# Editing a minibinder against a bacterial Rrf2 family regulator

The target was a bacterial transcriptional regulator of the Rrf2 family.

Target sequence: MRITKQEEYGLRCILQLAQNGTDSKTTVEIAAKEGLSMDYVTKLLILLRRHKIVESVRGVKGGYRLARNPEKITVGQVMRALGWSVLDESLCRHYPGKLDSCIHLQGCGIRPIWMKAAKMMYKLLDSTTLAGLLKEEGVITQELESKEA

Starting minibinder: GDDDDDDDDADDEDLTSYEKLMRLIRETERFMDEVQENYPNDPDGPDLKEMKEFFYDLVALLLRLIKRAKNN

This is the structural model for those sequences.
């Protein structure tokens, strides 16, 4: 499965921060709300900090907040910070040999199709901001539920 | 790379963020269906059913995130 619990829980943690604007939350508060261990939340926040999605806050207990306005952070940026990729490593690893053999598969008609599909998925994720998810949740929920029915 | 802030279609610049998202979901689904019909089960390539299932997993993820934000 290419979407893991790391991506889902990382996005859940980020949405908590986005719901309070730029206000910080402690690791304890985040872990309690998500039902996750402190160590796991710390792992997620360290990844997000390294990619400039969140920043640590100085002070008594510390904590984290968004590094940028939620209108400037996309779901795609968060997922890539958490290590998610559609075609980079998983596709090349599925073929025999190392990454250098992917170039020699030029005769495969499937690779351009996979690249186009991946581009469309990235476009979806990179056009979906954290603010957009929070602002338009009611309308988006109705459409997504109708599609799954 | 040089990334655009918006969709590159001029007529779509009036769409809300929600309308852009739903259009992209539908276009991606339509593209996957067309590829499935034209390139069924290539034995040497990646399974297009897995890519389609992955797309629906992305949609389901977005739905769960929206529902969780609503409950918070």
């Amino acid at each position: 499965m290419r979407i893991t619990k790391q991506e889902e829980y990382g996005l859940r943690c980020i949405l908590q921060l986005a719901q309070n604007g730029t206000d910080s939350k402690t690791t304890v508060e985040i872990a309690a709300k998500e039902g996750l261990s402190m160590d796991y939340v710390t792992k997620l926040l360290i990844l997000l900090r390294r990619h400039k999605i969140v920043e640590s806050v100085r002070g008594v207990k510390g904590g984290y907040r968004l590094a940028r306005n939620p209108e400037k952070i996309t779901v795609g940026q968060v997922m890539r910070a958490l290590g998610w990729s559609v075609l980079d490593e998983s596709l090349c690893r599925h073929y025999p040999g190392k990454l250098d053999s992917c170039i020699h598969l030029q005769g495969c008609g499937i690779r351009p199709i996979w690249m186009k599909a991946a581009k469309m998925m990235y476009k979806l994720l990179d056009s979906t901001t954290l603010a957009g998810l929070l602002k338009e949740e009611g309308v988006i929920t109705q459409e997504l539920e109708s599609k799954e029915a | 790379g040089d990334d655009d802030d918006d969709d590159d279609d001029a007529d779509d610049e009036d769409l809300t963020s929600y309308e852009k998202l739903m259009r992209l979901i539908r276009e991606t689904e339509r593209f996957m269906d067309e590829v499935q019909e034209n390139y069924p089960n290539d034995p040497d390539g990646p399974d297009l059913k897995e890519m389609k299932e992955f797309f629906y997993d992305l949609v389901a993820l977005l739905l769960r995130l929206i529902k969780r934000a609503k409950n918070n």

All structures and binding effects here were computed, and none has been checked by experiment.

## Helix 3 and its flanking contacts

Introduced together into the starting design, which served as the first template, Y18F and R64E were predicted to preserve binding. On binder helix 2, F18 kept the tyrosine's backbone hydrogen bond to target E136 and its contact with E143, but let go of V139 and I140. On helix 3, R64 had formed a salt bridge with target E8 while sitting near the like-charged R12, whereas E64 only grazed R12. Losing an attraction and a repulsion together may have evened out. The template was kept.

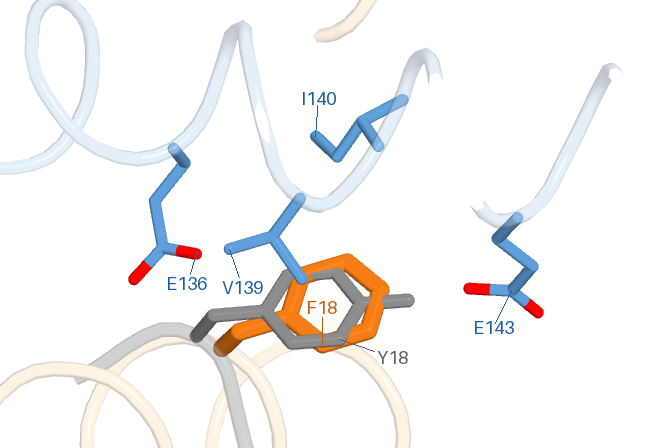
Y18F beside target E136, V139, I140 and E143, with the old side chain gray, the new one orange and target residues blue. Throughout, dashed lines are the polar contacts of just the one model drawn; the description keeps to bonds found in a majority of the models.

The next variant carried E50F and R68Y, and the predicted consequence was a large gain in binding. Both positions lay on binder helix 3. E50 had no lasting partner, but F50 rested against target W114. R68 had formed a salt bridge with target E34, at the price of lying close to the positive R12. Y68 hydrogen-bonded to E34 and lay against R12 and L15. The pair plausibly covered more nonpolar surface and relieved a repulsion, although neither edit was tried alone. This variant became the template.

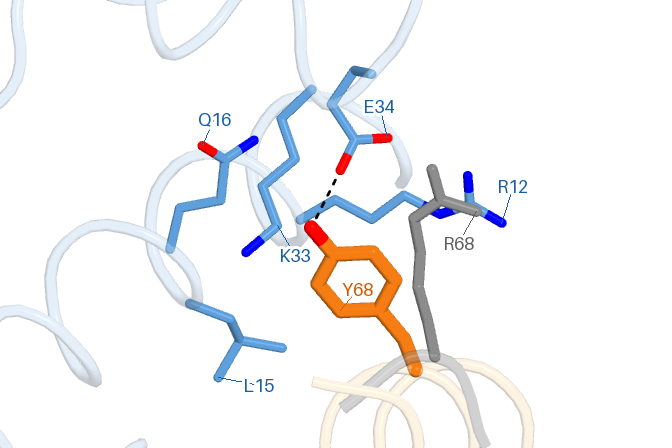
R68Y among target R12, L15, Q16, K33 and E34.

Between the template and a variant with D44Y and L61I, the template was predicted to be the far better binder. In the binder loop before helix 3, D44 had only brushed target I110, and Y44 reached H104, C108 and I110. On helix 3, L61 had touched target I3, E8, L11 and M79, but I61 fell short of L11 and M79. Isoleucine branches closer to the backbone and may have fitted this hollow poorly, though the loop edit could also have contributed. Neither edit was kept.

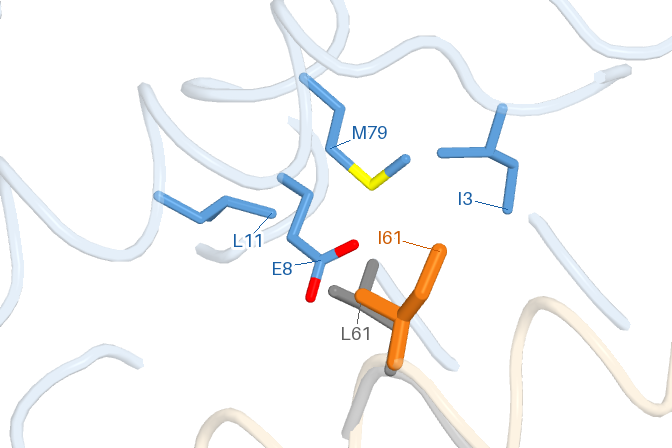
L61I with target I3, E8, L11 and M79.

Set against the template, the variant with L21K and F55W was expected to bind about equally well. Binder L21, on helix 2, had leaned on target L124. The lysine instead hydrogen-bonded to T128 and the S127 backbone, and touched I140. On helix 3, W55 kept the phenylalanine's contact with target M121 and added L124. That leucine thus changed partners without being abandoned, which may explain the even result. The template stayed.

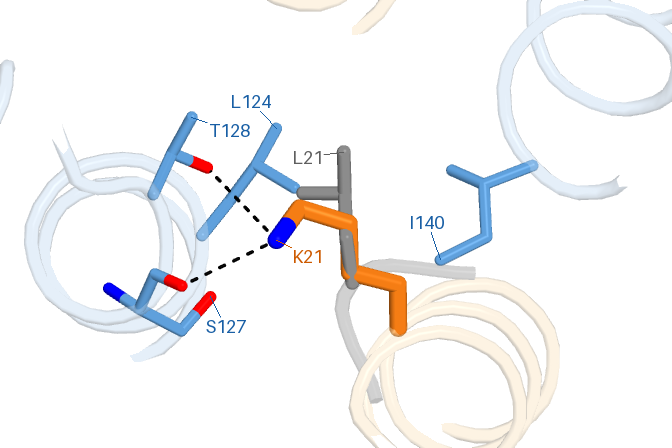
L21K near target L124, S127, T128 and I140.

## The middle of helix 3

For E19Y with Y56I, the prediction was weaker binding than the template's. Binder position 19, on helix 2, had no consistent target contact as either residue. Y56, on helix 3, had lightly touched target K147, and I56 lost even that. So small a change in contacts did not explain the decline, and both edits were dropped.

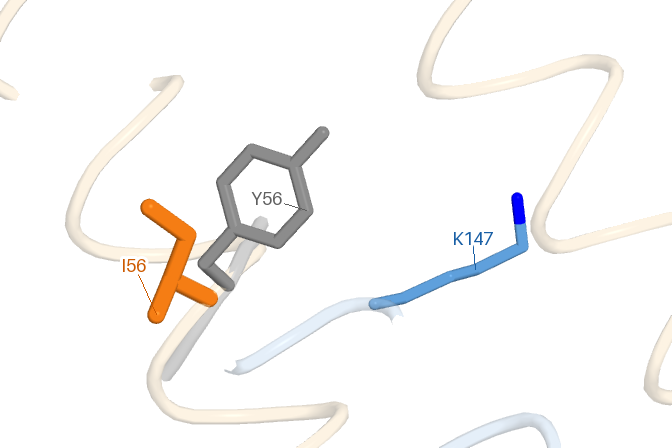
Y56I and target K147.

When the binder was modified by A60P, its predicted affinity fell steeply. A60 sat within binder helix 3 and just skimmed target E148, while the proline variant could not be placed reliably on the target. Proline lacks the backbone NH that a helix needs for hydrogen bonding, so it probably disturbed the helix carrying much of the interface. Alanine was retained.

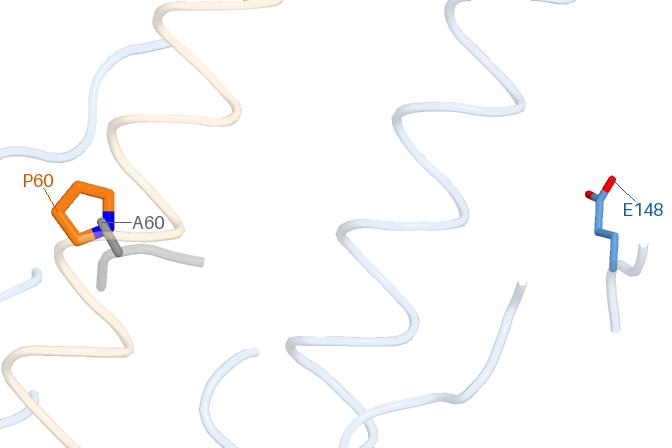
A60P and target E148.

Built into the template, L58N was predicted to loosen binding. L58 projected from binder helix 3 into a nonpolar cluster of target I3, W84, M121 and L125. N58 made only glancing contact with the same residues. Its small, polar side chain likely filled the space less well and gave up water without finding a hydrogen-bond partner. The edit was discarded.

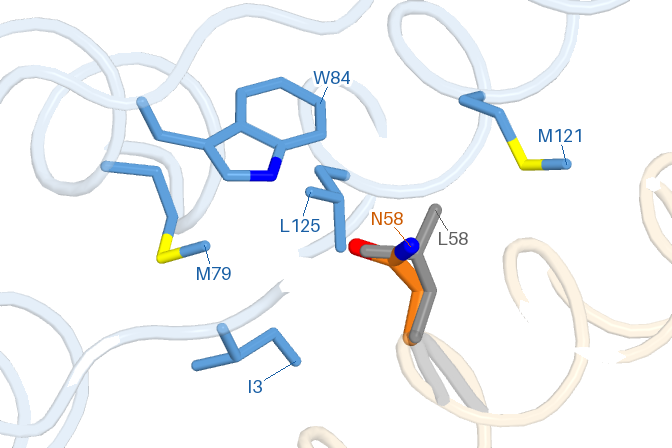
L58N amid target I3, M79, W84, M121 and L125.

## Around the loop between helices 2 and 3

F31M came next, and its computed effect was a large loss of binding. From binder helix 2, the F31 ring had spanned target I113, K116, A117 and M120. Methionine reached only K116 and A117. Being hydrophobic was apparently not enough here, and a broad, rigid ring seemed to cover this stretch of target helix better than a narrow, flexible chain. The template kept F31.

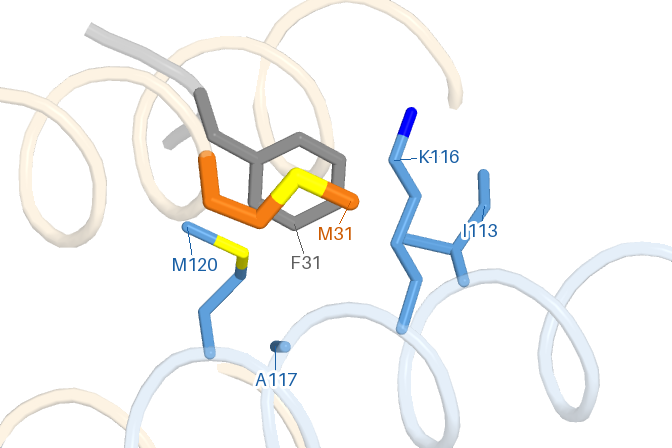
F31M against target I113, K116, A117 and M120.

Of the template and the G45E variant, the better predicted binder was the template. G45, in the binder loop, had made faint contact with target I110, and E45 found no regular partner. The neighboring binder P46 also lost I110, while binder D47 picked it up. Glycine permits backbone angles that other residues resist, so replacing it may have reshaped the loop. The edit was not carried forward.

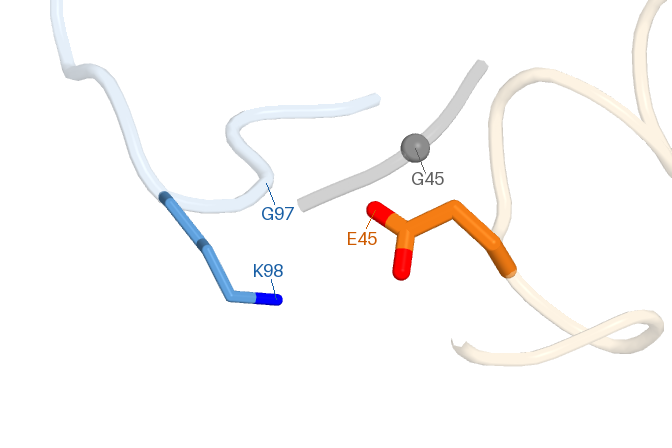
G45E near target G97 and K98, with the old binder overlaid on the new pose.

Compared with the template, the F54I variant was predicted to bind about the same. F54, on binder helix 3, had touched target W84, V86 and M121, and the smaller isoleucine kept only M121. The ring's contacts with W84 and V86 therefore appeared to add little overall. The template was left as it was.

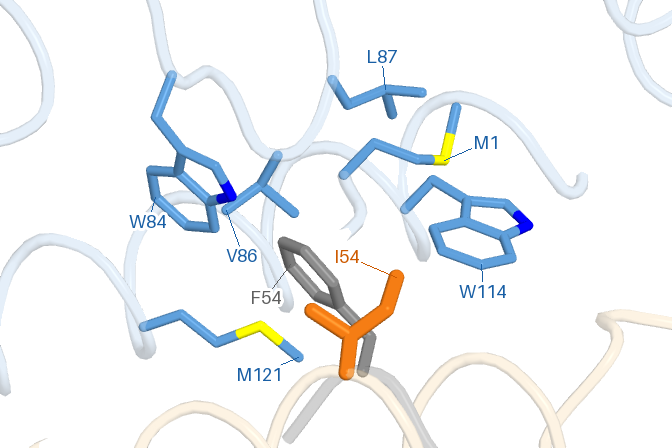
F54I with target M1, W84, V86, L87, W114 and M121.

## Facing the target's C-terminal helices

The edits I25A and L58R together were predicted to weaken binding greatly. Shortening I25, on binder helix 2, removed its contact with target L124. R58 hydrogen-bonded to the backbone of target M1 and still touched I3 and M121, but lost W84 and L125. A charge in this nonpolar cluster was probably costly, in keeping with the asparagine result, though its share could not be separated from that of I25A. Both edits were set aside.

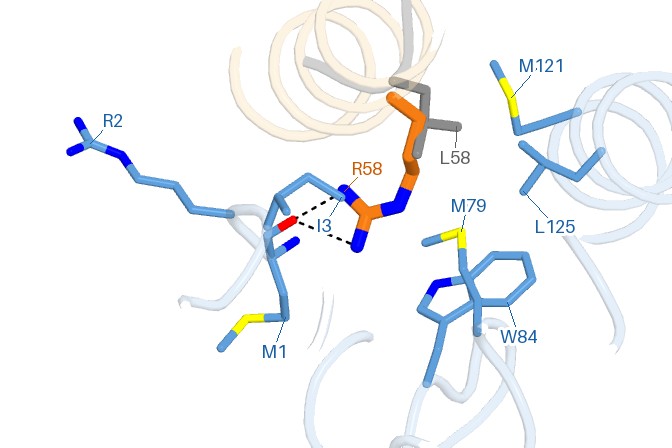
L58R among target M1, R2, I3, M79, W84, M121 and L125.

With T28I, the binder's predicted affinity rose. T28, on binder helix 2, had scarcely reached target M120, whereas I28 nestled against M120, M121 and L124. Isoleucine kept the branched shape of threonine while replacing the hydroxyl with a longer hydrocarbon arm, which likely suited these methionine and leucine side chains. The variant became the new template, carrying T28I along with E50F and R68Y.

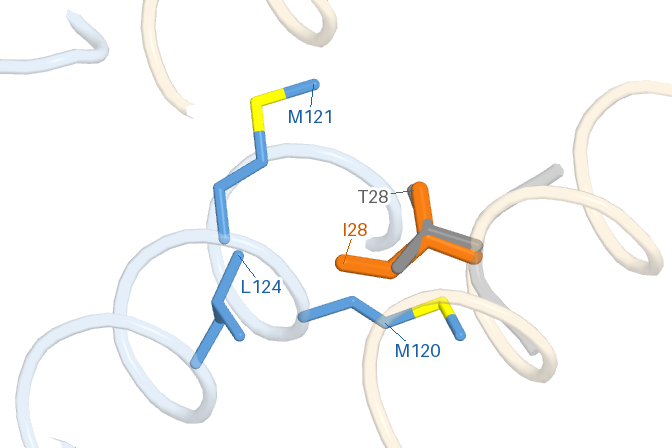
T28I beside target M120, M121 and L124.

Placed in this template, M22L was predicted to leave binding essentially intact. Methionine and leucine at this position on binder helix 2 both lay against target E143. One medium-sized nonpolar side chain seemed to serve as well as the other, and the template kept M22.

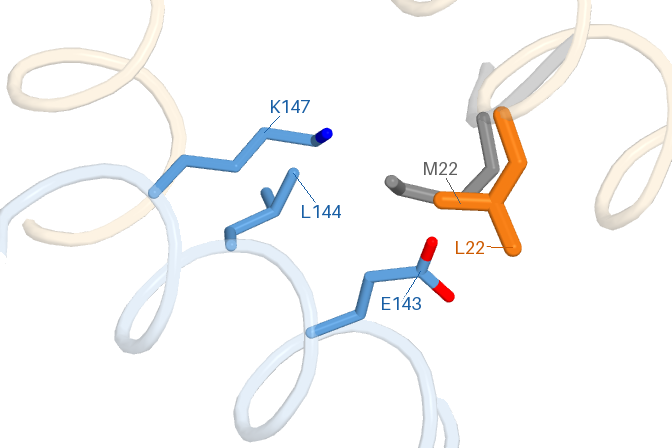
M22L near target E143, L144 and K147.

For I66L, the computed consequence was no real difference in binding. Near the end of binder helix 3, I66 had touched target L133. L66 kept that contact and added E136 and I140. The longer contact list brought no evident benefit, suggesting that either isomer covered the site adequately. The template was unchanged.

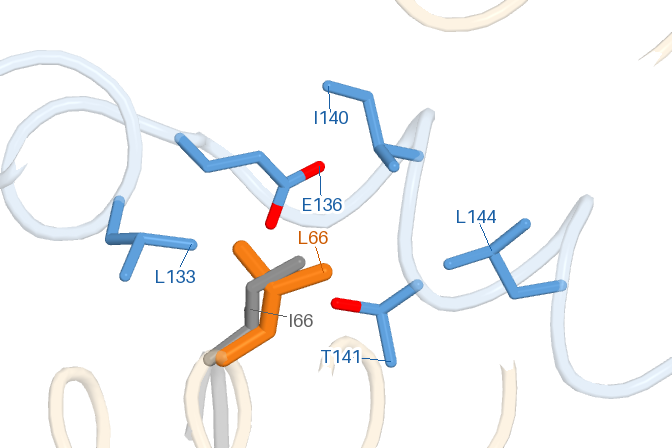
I66L with target L133, E136, I140, T141 and L144.

Between the template and the F31R variant, the predictions strongly favored the template. Of the ring's partners on the target, I113, K116, A117 and M120, arginine retained only M120. The binder also shifted, and its helix 2 residues Y18, M22 and I25 lost contact with target V139, E143 and K147, respectively. A positive charge near target K116 may have hurt, but neutral methionine had also fared badly, so the missing ring was the likelier common cause. F31 stayed.

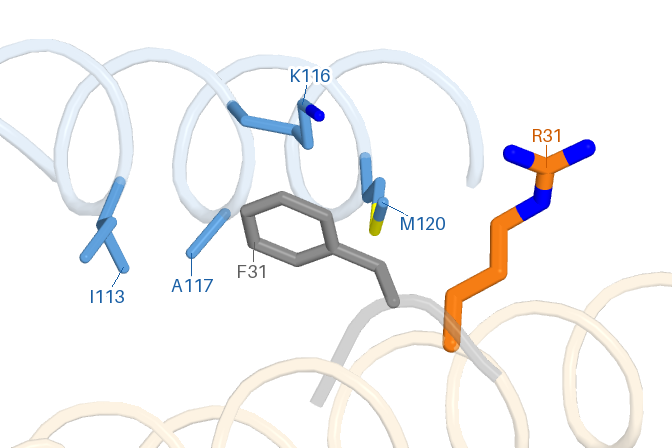
F31R against target I113, K116, A117 and M120.

## The surfaces around target M121 and K147

Measured against the template's prediction, the variant with F54W and L58M was expected to bind about as tightly. On binder helix 3, W54 left target W84 and V86, kept M121, and reached L91, W114, A117 and A118. M58 held the leucine's contacts with W84, M121 and L125, losing I3. Unlike asparagine and arginine, methionine kept position 58 nonpolar, which may be why this pair was tolerated. Neither edit was adopted.

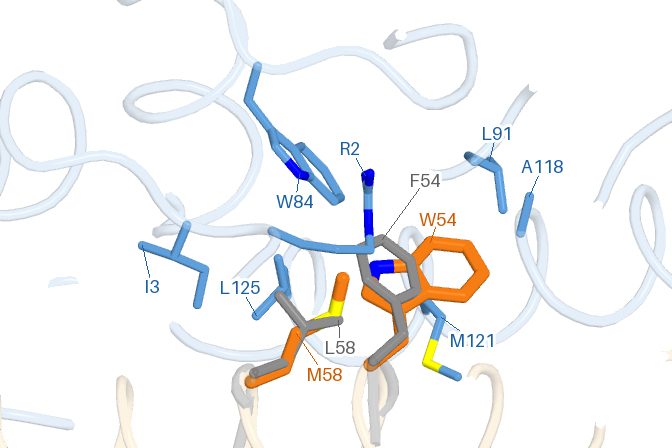
F54W and L58M among target R2, I3, W84, L91, A118, M121 and L125.

For E29F, binding was predicted to weaken relative to the template. E29, on binder helix 2, had formed a salt bridge with target K147. Phenylalanine lay against the lysine but could not pair with its charge, and binder I25 lost its contact with K147 too. The lost ion pair was the probable cause, and glutamate was retained.

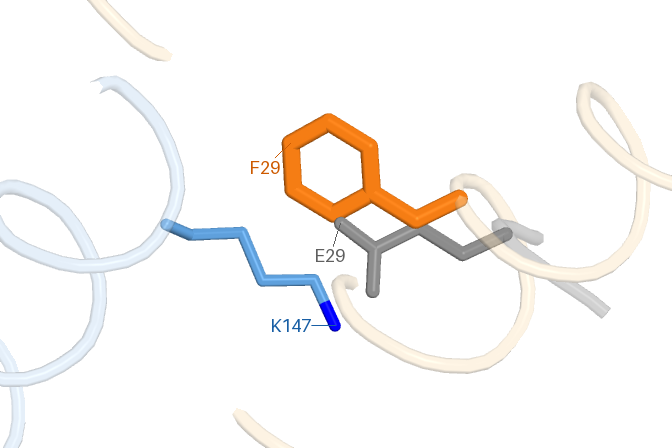
E29F and target K147.

F54I was tried again, now on the template containing I28, and predicted affinity rose. Binder I54 gave up target W84 and V86 and kept M121, as before, but this time also touched M1 and W114. Those contacts may have accounted for the gain. Because the same edit had been neutral before T28I, its benefit seemed to depend on the surrounding design, although the contacts did not show how the two positions were linked. The edit was kept.

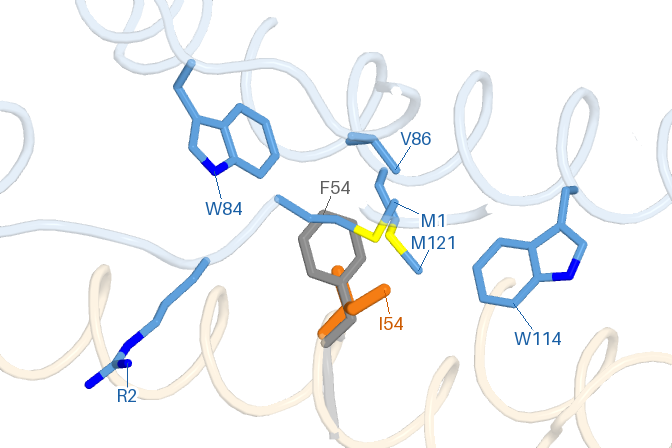
F54I with target M1, R2, W84, V86, W114 and M121.

## What the predictions favor

The best design combined T28I, E50F, F54I and R68Y, and was predicted to bind far better than the starting design.

Final sequence: GDDDDDDDDADDEDLTSYEKLMRLIREIERFMDEVQENYPNDPDGPDLKFMKEIFYDLVALLLRLIKYAKNN

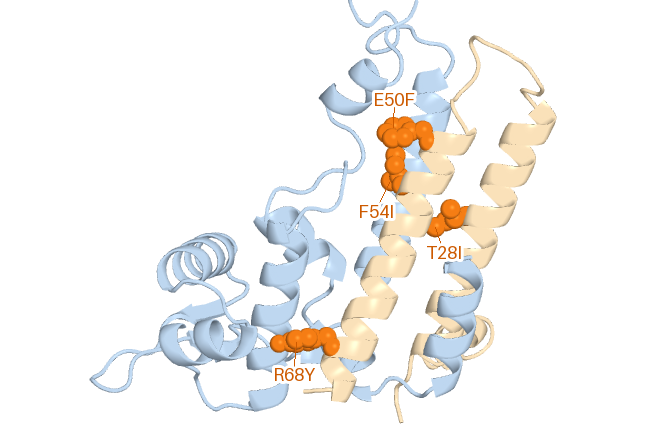
The whole final complex, with the target pale blue, the binder pale orange and side chains that differ from the start shown as orange spheres.

The predictions favored nonpolar coverage of the target surface from I113 to L125. On binder helix 2, that meant a phenylalanine ring at 31, spanning target I113 to M120, and isoleucine at 28, against M120 and L124. On helix 3, position 58 called for a nonpolar residue such as leucine in the cluster around target W84, M121 and L125. Position 54 tolerated several hydrophobic shapes, with isoleucine preferred once I28 was present. Leucine at 61, reaching target L11 and M79, looked worth keeping, although it was only changed alongside another edit.

Toward the ends of helix 3, the predictions favored the pairing of F50, against target W114, with Y68, which lay along target R12 and L15 and hydrogen-bonded to E34. They also favored glutamate at binder position 29, opposite target K147, and glycine at 45 in the loop. Binder positions 22 and 66 accepted similar nonpolar replacements.

The changes to avoid were proline within helix 3, polar or charged residues at 58, flexible chains in place of the ring at 31, and trading the salt bridge at 29 for an aromatic contact.